# Reshaping a nanobody against Rmet_0111

The starting design is a nanobody (VHH) modelled with its CDR3 loop against an aromatic patch on the UPF0225 protein Rmet_0111 from Cupriavidus metallidurans. Every structure and outcome here is computed, and none comes from a binding experiment.

Target sequence: MTNKGRAGTGPAPCPCGNGAYDTCCGRFHRGEASPPTAEALMRSRYSAYVLGDVSWLRQTWHASTCPPDLSADPGTNWLGLTVKSHAQQDATHATVEFVARYKVGGRAHRLHELSRFVFESREPGEASRWLYVDGDLREPA

Starting nanobody: QLQLVESGGGLVQAGGSMRLSCAASRNTDGYYVGWHRQAPGKQRELVAKIGGDGTYYADSVKGRFTISRDNTKNTVYLQMNSLKVEDTAVYYCAARRIFTGREYWGQGTQVTVSS

Predicted complex (target, then binder):
């Protein structure tokens, strides 16, 4: 088998910070598995934002809160994700607290949110899955 | 939490101009801020959005409406020129951080364009 790569041929790191993309968030994006926890889902959604995968974002967003104008953000330079906590309140409700850092137009931004997730079917007849609902911002006034 | 208060609506003659203001309780740098409108019997529609490195305008308002942001006043404006009767609606300001789904909405301001 020929070597197909040059500089940068090693496994691509997962944007979420949890190892290689192909064995981390990529397996979810490719449909090979479902995220098993709200934290795994949240990490996969962060990676989708970095990669511009709007389809993943829309399909994992609770229909009651999904923005109708969701689009890729190619002008955003994502700088990293820190998961601060993950709590599962019951079989179908969980929260994840995180900080995401990014730049737009040369200005740095810090997003700190306590995000809410539910485990339910997105459409009647579909298997249940973790879905992002919304969250509370933990930013300075 | 982010609070948004719209102002500047009212009655205006067709062909006229009006400027809407969306005053935010904090700086909205790092938010997408949009103006939406809902005419009687219609679905709410995005009219204009500012955020990231750009702006968006619905085709029905392109060339006539301009969205802008003044971060020193925590305010986003919608300048509406060459108004048509079809622009009559309640106009809502909404803001959302990039990455998250939490949207914050104002109470709306009525714009009525008379012929």

Residues are numbered sequentially along each chain, without an antibody numbering scheme. In CDR3, Phe99 rests among target Tyr46, Tyr49, Trp78, Phe98 and Leu111, while neighbouring Ile98 lies against target Asp73, Thr76, Trp78 and Tyr102. Salt bridges surround this core, pairing binder Asp29, Lys49, Arg97 and Arg102 with target Arg107, Asp69, Glu139 and Asp136, respectively.

Each mutant is built from and compared with the template, the best design so far. Its replacements carry forward only if it becomes the new template.

## Asp29→Thr + Tyr32→Lys

This mutant scores below the template. In CDR1, Asp29 pairs with target Arg107, and Tyr32 both touches and hydrogen-bonds to target Asp73. Threonine lacks the charge and lysine the ring, either of which may matter, but the mutant cannot be placed reliably enough to tell.

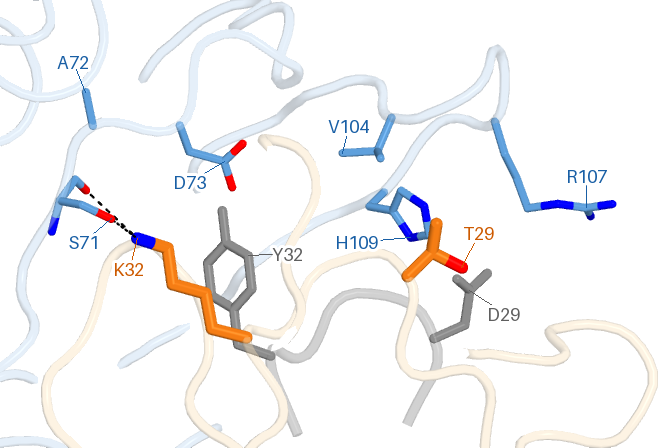
Tyr32→Lys + Asp29→Thr near target Asp73, Arg107 and His109, with old side chains gray, new ones orange and target residues blue. Each close-up shows one of several predicted models, with close polar atoms joined by dashes; the text follows the consensus of the predictions, so the two can differ.

## Arg97→Lys + Phe99→Ile + Arg102→Glu

The modelled interface deteriorates sharply, and no dependable pose emerges. Isoleucine offers the aromatic patch less surface than Phe99, lysine shortens the reach toward target Glu139, and glutamate reverses the charge facing target Asp136. Any of these could contribute.

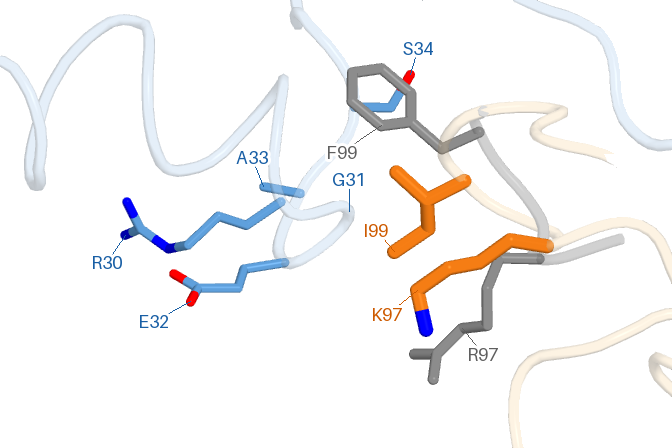
Phe99→Ile + Arg97→Lys near target Arg30, Glu32 and Ser34, with the old binder laid onto the new pose.

## Arg96→Ile + Tyr104→Val

This pair underperforms badly in silico. In the template, Arg96 leans on target Pro67 and Tyr104 only grazes target Leu137. Such modest contacts hardly explain the loss, and the mutant's placement is uncertain. The shorter, β-branched side chains may disturb the shape of CDR3.

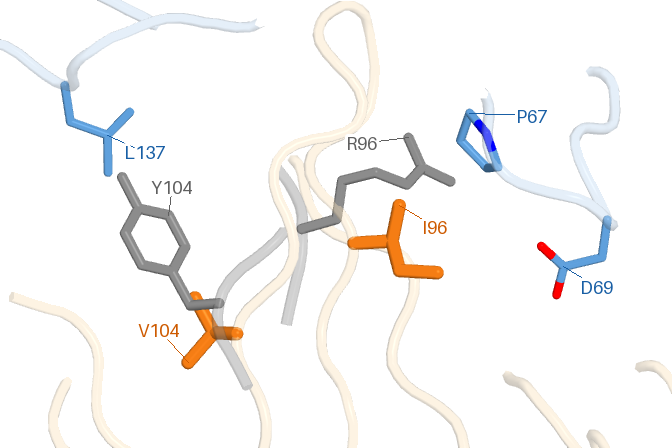
Arg96→Ile + Tyr104→Val beside target Pro67, Asp69 and Leu137.

## Phe99→Trp + Thr100→Tyr

The mutant scores far below the template. Phe99 is already surrounded by target side chains, and Thr100 sits against target Leu111 and Glu113, hydrogen-bonding to the latter. Enlarging both plausibly overfills the site, although there is no trustworthy pose to confirm it.

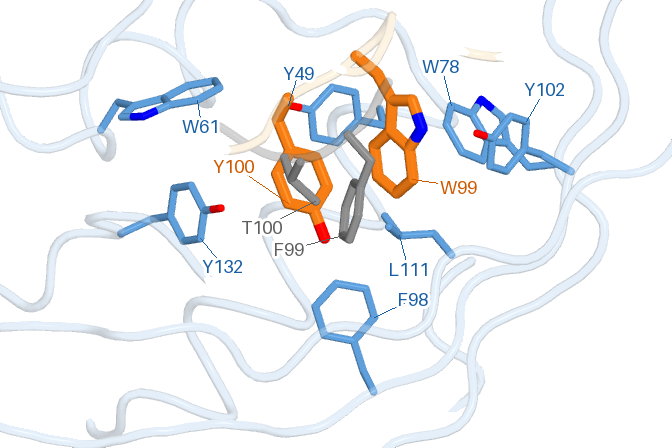
Phe99→Trp + Thr100→Tyr among target Tyr49, Trp78, Phe98 and Leu111.

## Asp29→Glu + Arg97→Ser

Here the modelled interface deteriorates severely, leaving the pose unresolved. Glutamate keeps the charge facing target Arg107, but serine can hardly reproduce Arg97's salt bridge to target Glu139 or its packing on target Leu111 and Leu137. The replacements' separate effects remain unknown.

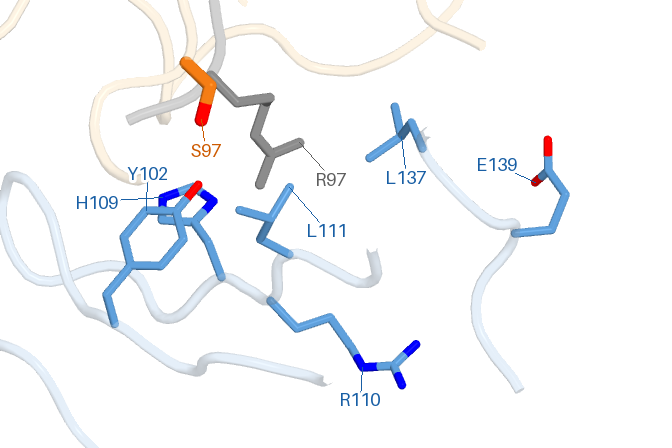
Arg97→Ser near target Arg110, Leu111, Leu137 and Glu139.

## Phe99→Met + Gly101→Ala

This mutant outperforms the template by a wide margin in silico and takes its place. Met99 touches the same hydrophobic residues as phenylalanine did. Ala101 keeps the backbone hydrogen bond to target Tyr132 and adds packing against target Trp61, Tyr132 and Asp134.

Hydrogen bonds from the backbone at binder position 99 to target Tyr49 and from Thr100 to target Glu113 disappear. A flexible methionine and a gap-filling methyl group may together more than repay those losses.

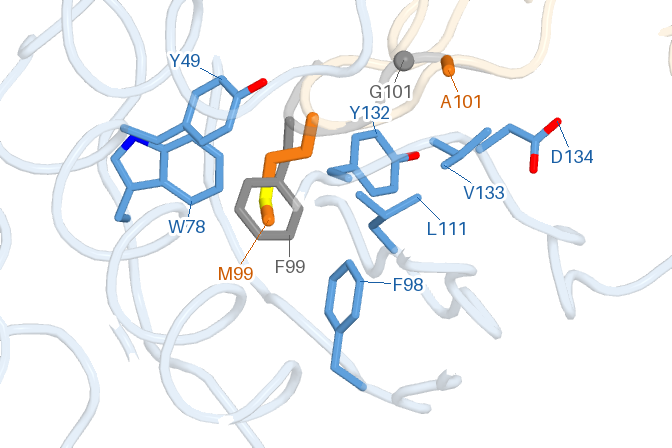
Phe99→Met + Gly101→Ala against target Tyr49, Trp78, Tyr132 and Asp134.

## Asp29→Lys + Ile98→Phe + Met99→Ile

The result scores far below the new template, with no reliable placement. Lysine puts a positive charge where aspartate paired with target Arg107, while the other replacements reshape the side chains lying against target Trp78. Repulsion and poor core fit are both plausible causes.

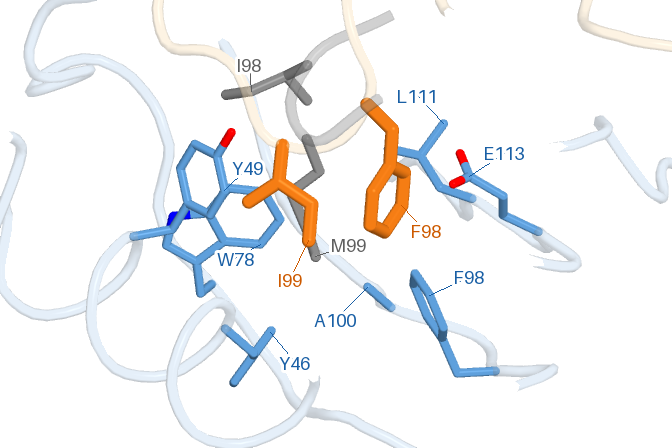
Met99→Ile + Ile98→Phe among target Tyr46, Tyr49, Trp78 and Phe98.

## Arg97→Pro + Thr100→Ser

The modelled interface improves slightly, and both replacements enter the template. Pro97 gives up arginine's salt bridge to target Glu139 and hydrogen bond to target Tyr102, merely brushing target Leu111 and Leu137. Ser100 restores the hydrogen bond to target Glu113, and Met99 now reaches target Ala100. Proline restricts the backbone, so it may compensate by steadying the loop.

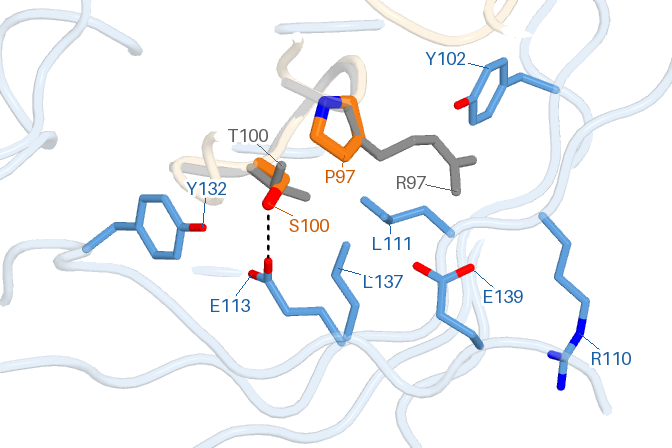
Thr100→Ser + Arg97→Pro near target Leu111, Glu113, Leu137 and Glu139.

## Pro97→Phe + Ala101→Gly + Arg102→Thr

This mutant scores about level with the template, which stays. Phe97 gains packing on target Leu111 and Leu137, while Gly101 loses alanine's packing. Thr102 trades contact with target Leu137 for a hydrogen bond to the backbone of target Gly135. Gains and losses appear to cancel.

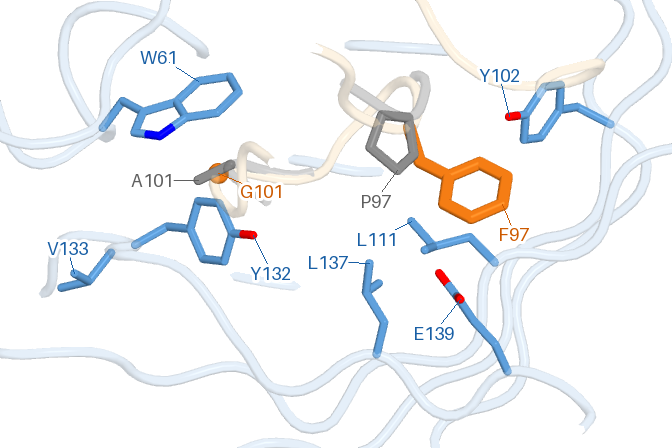
Ala101→Gly + Pro97→Phe beside target Trp61, Leu111, Tyr132 and Leu137.

## Asp29→Glu + Gly54→Ser + Ala101→Gly

In silico, this combination underperforms. Glu29 preserves the salt bridge to target Arg107, and binder position 54 makes no lasting contact either way. Gly101 keeps its backbone hydrogen bond but no longer packs against target Trp61, Tyr132 and Asp134, making the missing methyl group the likeliest cause.

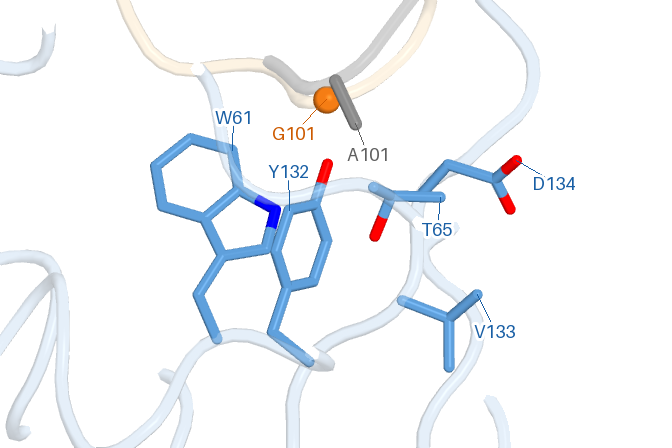
Ala101→Gly facing target Trp61, Tyr132 and Asp134.

## Asp29→Glu + Ser100→Leu + Arg102→His

The modelled interface neither improves nor deteriorates appreciably, so the template stands. Glu29 still pairs with target Arg107, and His102 touches target Leu137 as arginine does. Leu100 loses the hydrogen bond to target Glu113 but packs against that residue and target Leu137, perhaps an even exchange.

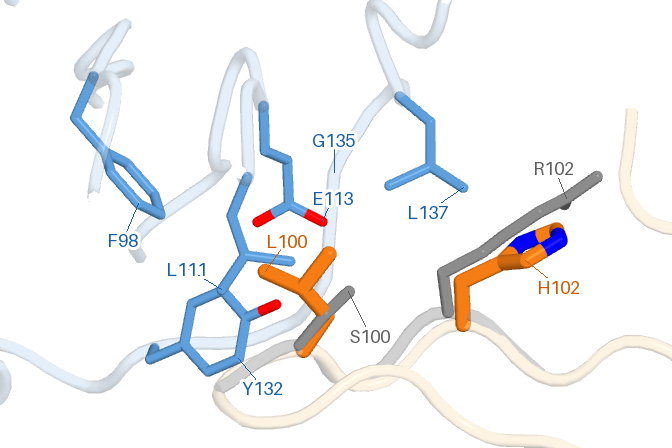
Ser100→Leu + Arg102→His near target Leu111, Glu113 and Leu137.

## Asp29→Trp + Ala101→His

This pair scores far below the template. Trp29 spreads over target Val104, Arg107 and His109 but forfeits the salt bridge. His101 reaches target Thr65 and loses target Trp61. Elsewhere, binder Leu46 parts from target Asp69 and Ile98 from target Tyr102, suggesting that the added bulk makes local contacts at the expense of the overall fit.

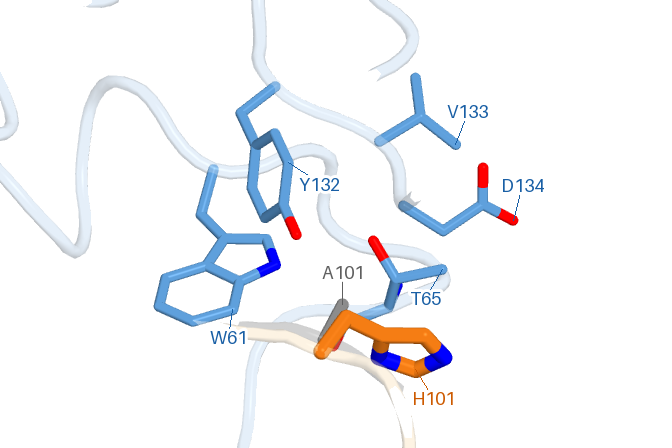
Ala101→His among target Trp61, Thr65, Tyr132 and Asp134.

## Asp29→Glu + Tyr32→Ile + Glu103→Tyr

The mutant probably underperforms in silico and is not kept. Ile32 loses tyrosine's hydrogen bond and packing with target Asp73, and Glu29 only skims target Arg107, without a salt bridge. Binder position 103 has no steady contact before or after. A looser hold by CDR1 could account for the apparent decline.

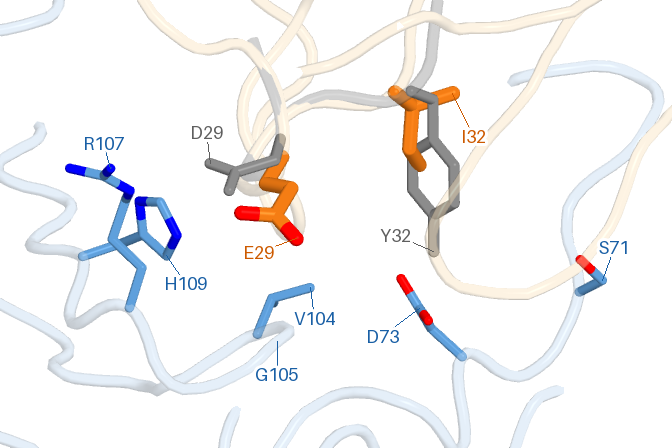
Asp29→Glu + Tyr32→Ile near target Asp73, Val104, Arg107 and His109.

## Asp53→Leu + Ser100→Leu + Ala101→Asn

The modelled interface deteriorates greatly, and no convincing pose remains. Leucine side chains cannot supply the hydrogen bonds from Asp53 to the backbone of target Gly75 or from Ser100 to target Glu113. Since Leu100 is tolerated in an earlier mutant, suspicion falls more on losing Asp53 or on crowding by Asn101.

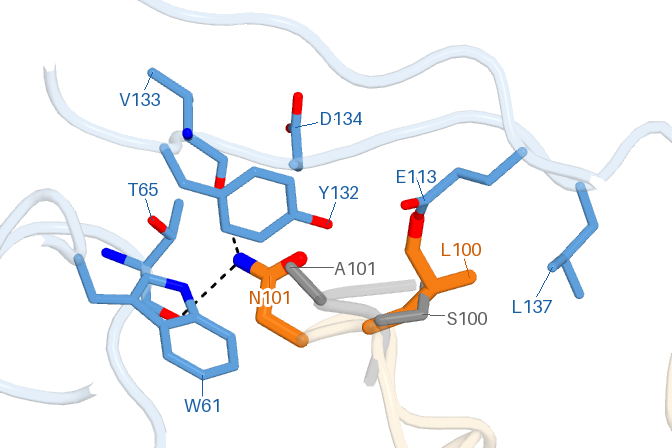
Ala101→Asn + Ser100→Leu beside target Trp61, Glu113, Tyr132 and Asp134.

## Asn27→Glu + Gly30→Ile + Ile98→Met

This mutant roughly matches the template in silico and does not replace it. The pose shifts, with Met98 adding contacts to target Tyr49, Asp73 and Thr76, and binder Thr28 hydrogen-bonding to target Glu139. Neither Glu27 nor Ile30 holds the target steadily. The loss of Gly30's backbone hydrogen bond to target Tyr102 and of Asp29's salt bridge may offset the gains.

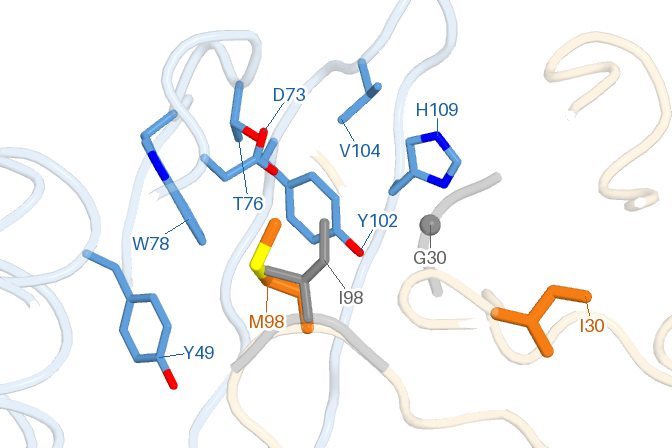
Ile98→Met + Gly30→Ile near target Tyr49, Asp73, Trp78 and Tyr102.

## Asp29→Glu + Tyr32→Ile + Gly51→Phe

The mutant scores above the template and succeeds it, carrying all three replacements forward. In CDR2, Phe51 lies against target Asp73 and Val104, where glycine made no steady contact. Ile32 scarcely reaches target Asp73, Glu29 keeps the salt bridge to target Arg107, and Lys49 gains a hydrogen bond to target Ser71.

The same CDR1 replacements probably underperform when combined with Glu103→Tyr. That comparison points toward Phe51 without strictly isolating it, and its ring may take over the packing that Tyr32 supplied.

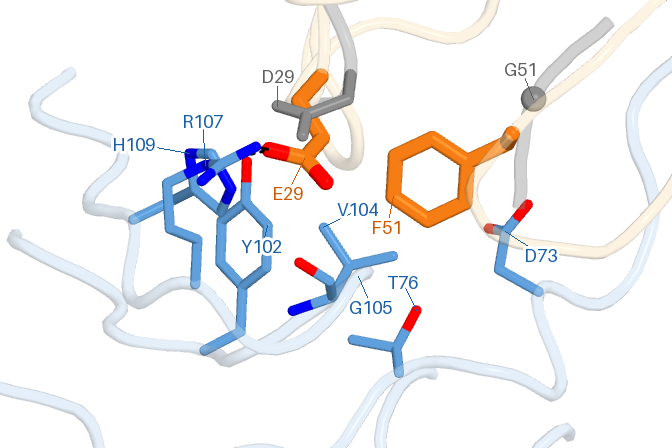
Asp29→Glu + Gly51→Phe against target Asp73, Val104, Arg107 and His109.

## Arg26→Lys + Glu29→Ala + Phe51→Asn

This combination underperforms heavily in silico. In the template, Arg26 pairs with target Glu139, Glu29 pairs with target Arg107, and Phe51 covers target Asp73 and Val104. The mutant sits differently, with Lys26 at target Asp69, Ala29 at target Thr65 and Asn51 hydrogen-bonded to target Glu113 and Tyr132. Removing the acid and the ring together may undermine the original orientation.

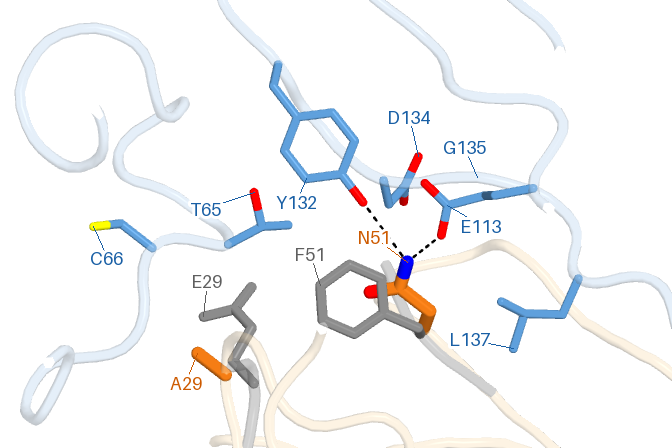
Phe51→Asn + Glu29→Ala near target Thr65, Glu113 and Tyr132, with the old binder laid onto the new pose.

## The resulting design

The best design carries Asp29→Glu + Tyr32→Ile + Gly51→Phe + Arg97→Pro + Phe99→Met + Thr100→Ser + Gly101→Ala. It scores far above the starting nanobody, and its interface is predicted with confidence.

Final nanobody: QLQLVESGGGLVQAGGSMRLSCAASRNTEGYIVGWHRQAPGKQRELVAKIFGDGTYYADSVKGRFTISRDNTKNTVYLQMNSLKVEDTAVYYCAARPIMSAREYWGQGTQVTVSS

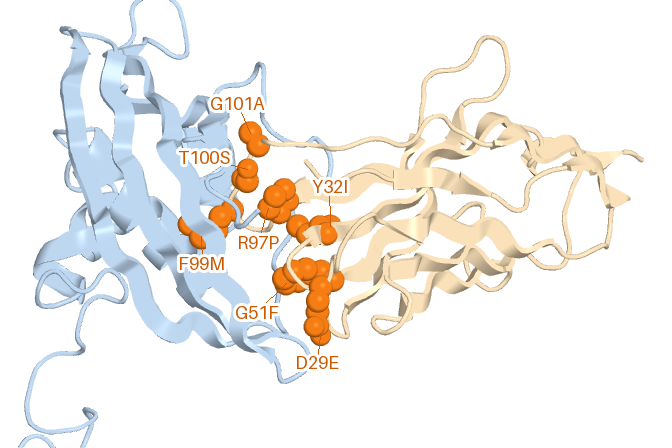
The whole final complex, with the target pale blue, the binder pale orange and side chains that differ from the start as orange spheres.

## What this target wants from a binder

The predictions favor a CDR3 with medium-sized hydrophobic residues followed by small ones. Ile98 lies against target Trp78 and Tyr102, and flexible Met99 fits the patch around target Tyr46, Tyr49, Trp78, Phe98 and Leu111. Ser100 offers a hydroxyl to target Glu113, though leucine can be tolerated there. Alanine appears the best size tried at binder position 101, beside target Trp61, Tyr132 and Asp134: glycine loses packing, while the mutants containing histidine or asparagine fare much worse.

Around that core, the predictions favor an acidic residue at binder position 29 facing target Arg107, and a ring at position 51 over target Asp73 and Val104. Binder Arg26 and Lys49 supply positive partners for target Glu139 and Asp69, although neither is tested alone. Binder positions 97 and 102 accept several side chains, depending on their neighbours.

The models disfavor enlarging binder positions 99 and 100 together, or placing β-branched residues at both 96 and 104. Every mutant with isoleucine at binder position 99, or without an acid at 29, also scores below its template. Because these replacements always arrive with others, they are best treated as likely risks to avoid, with their individual costs still unknown.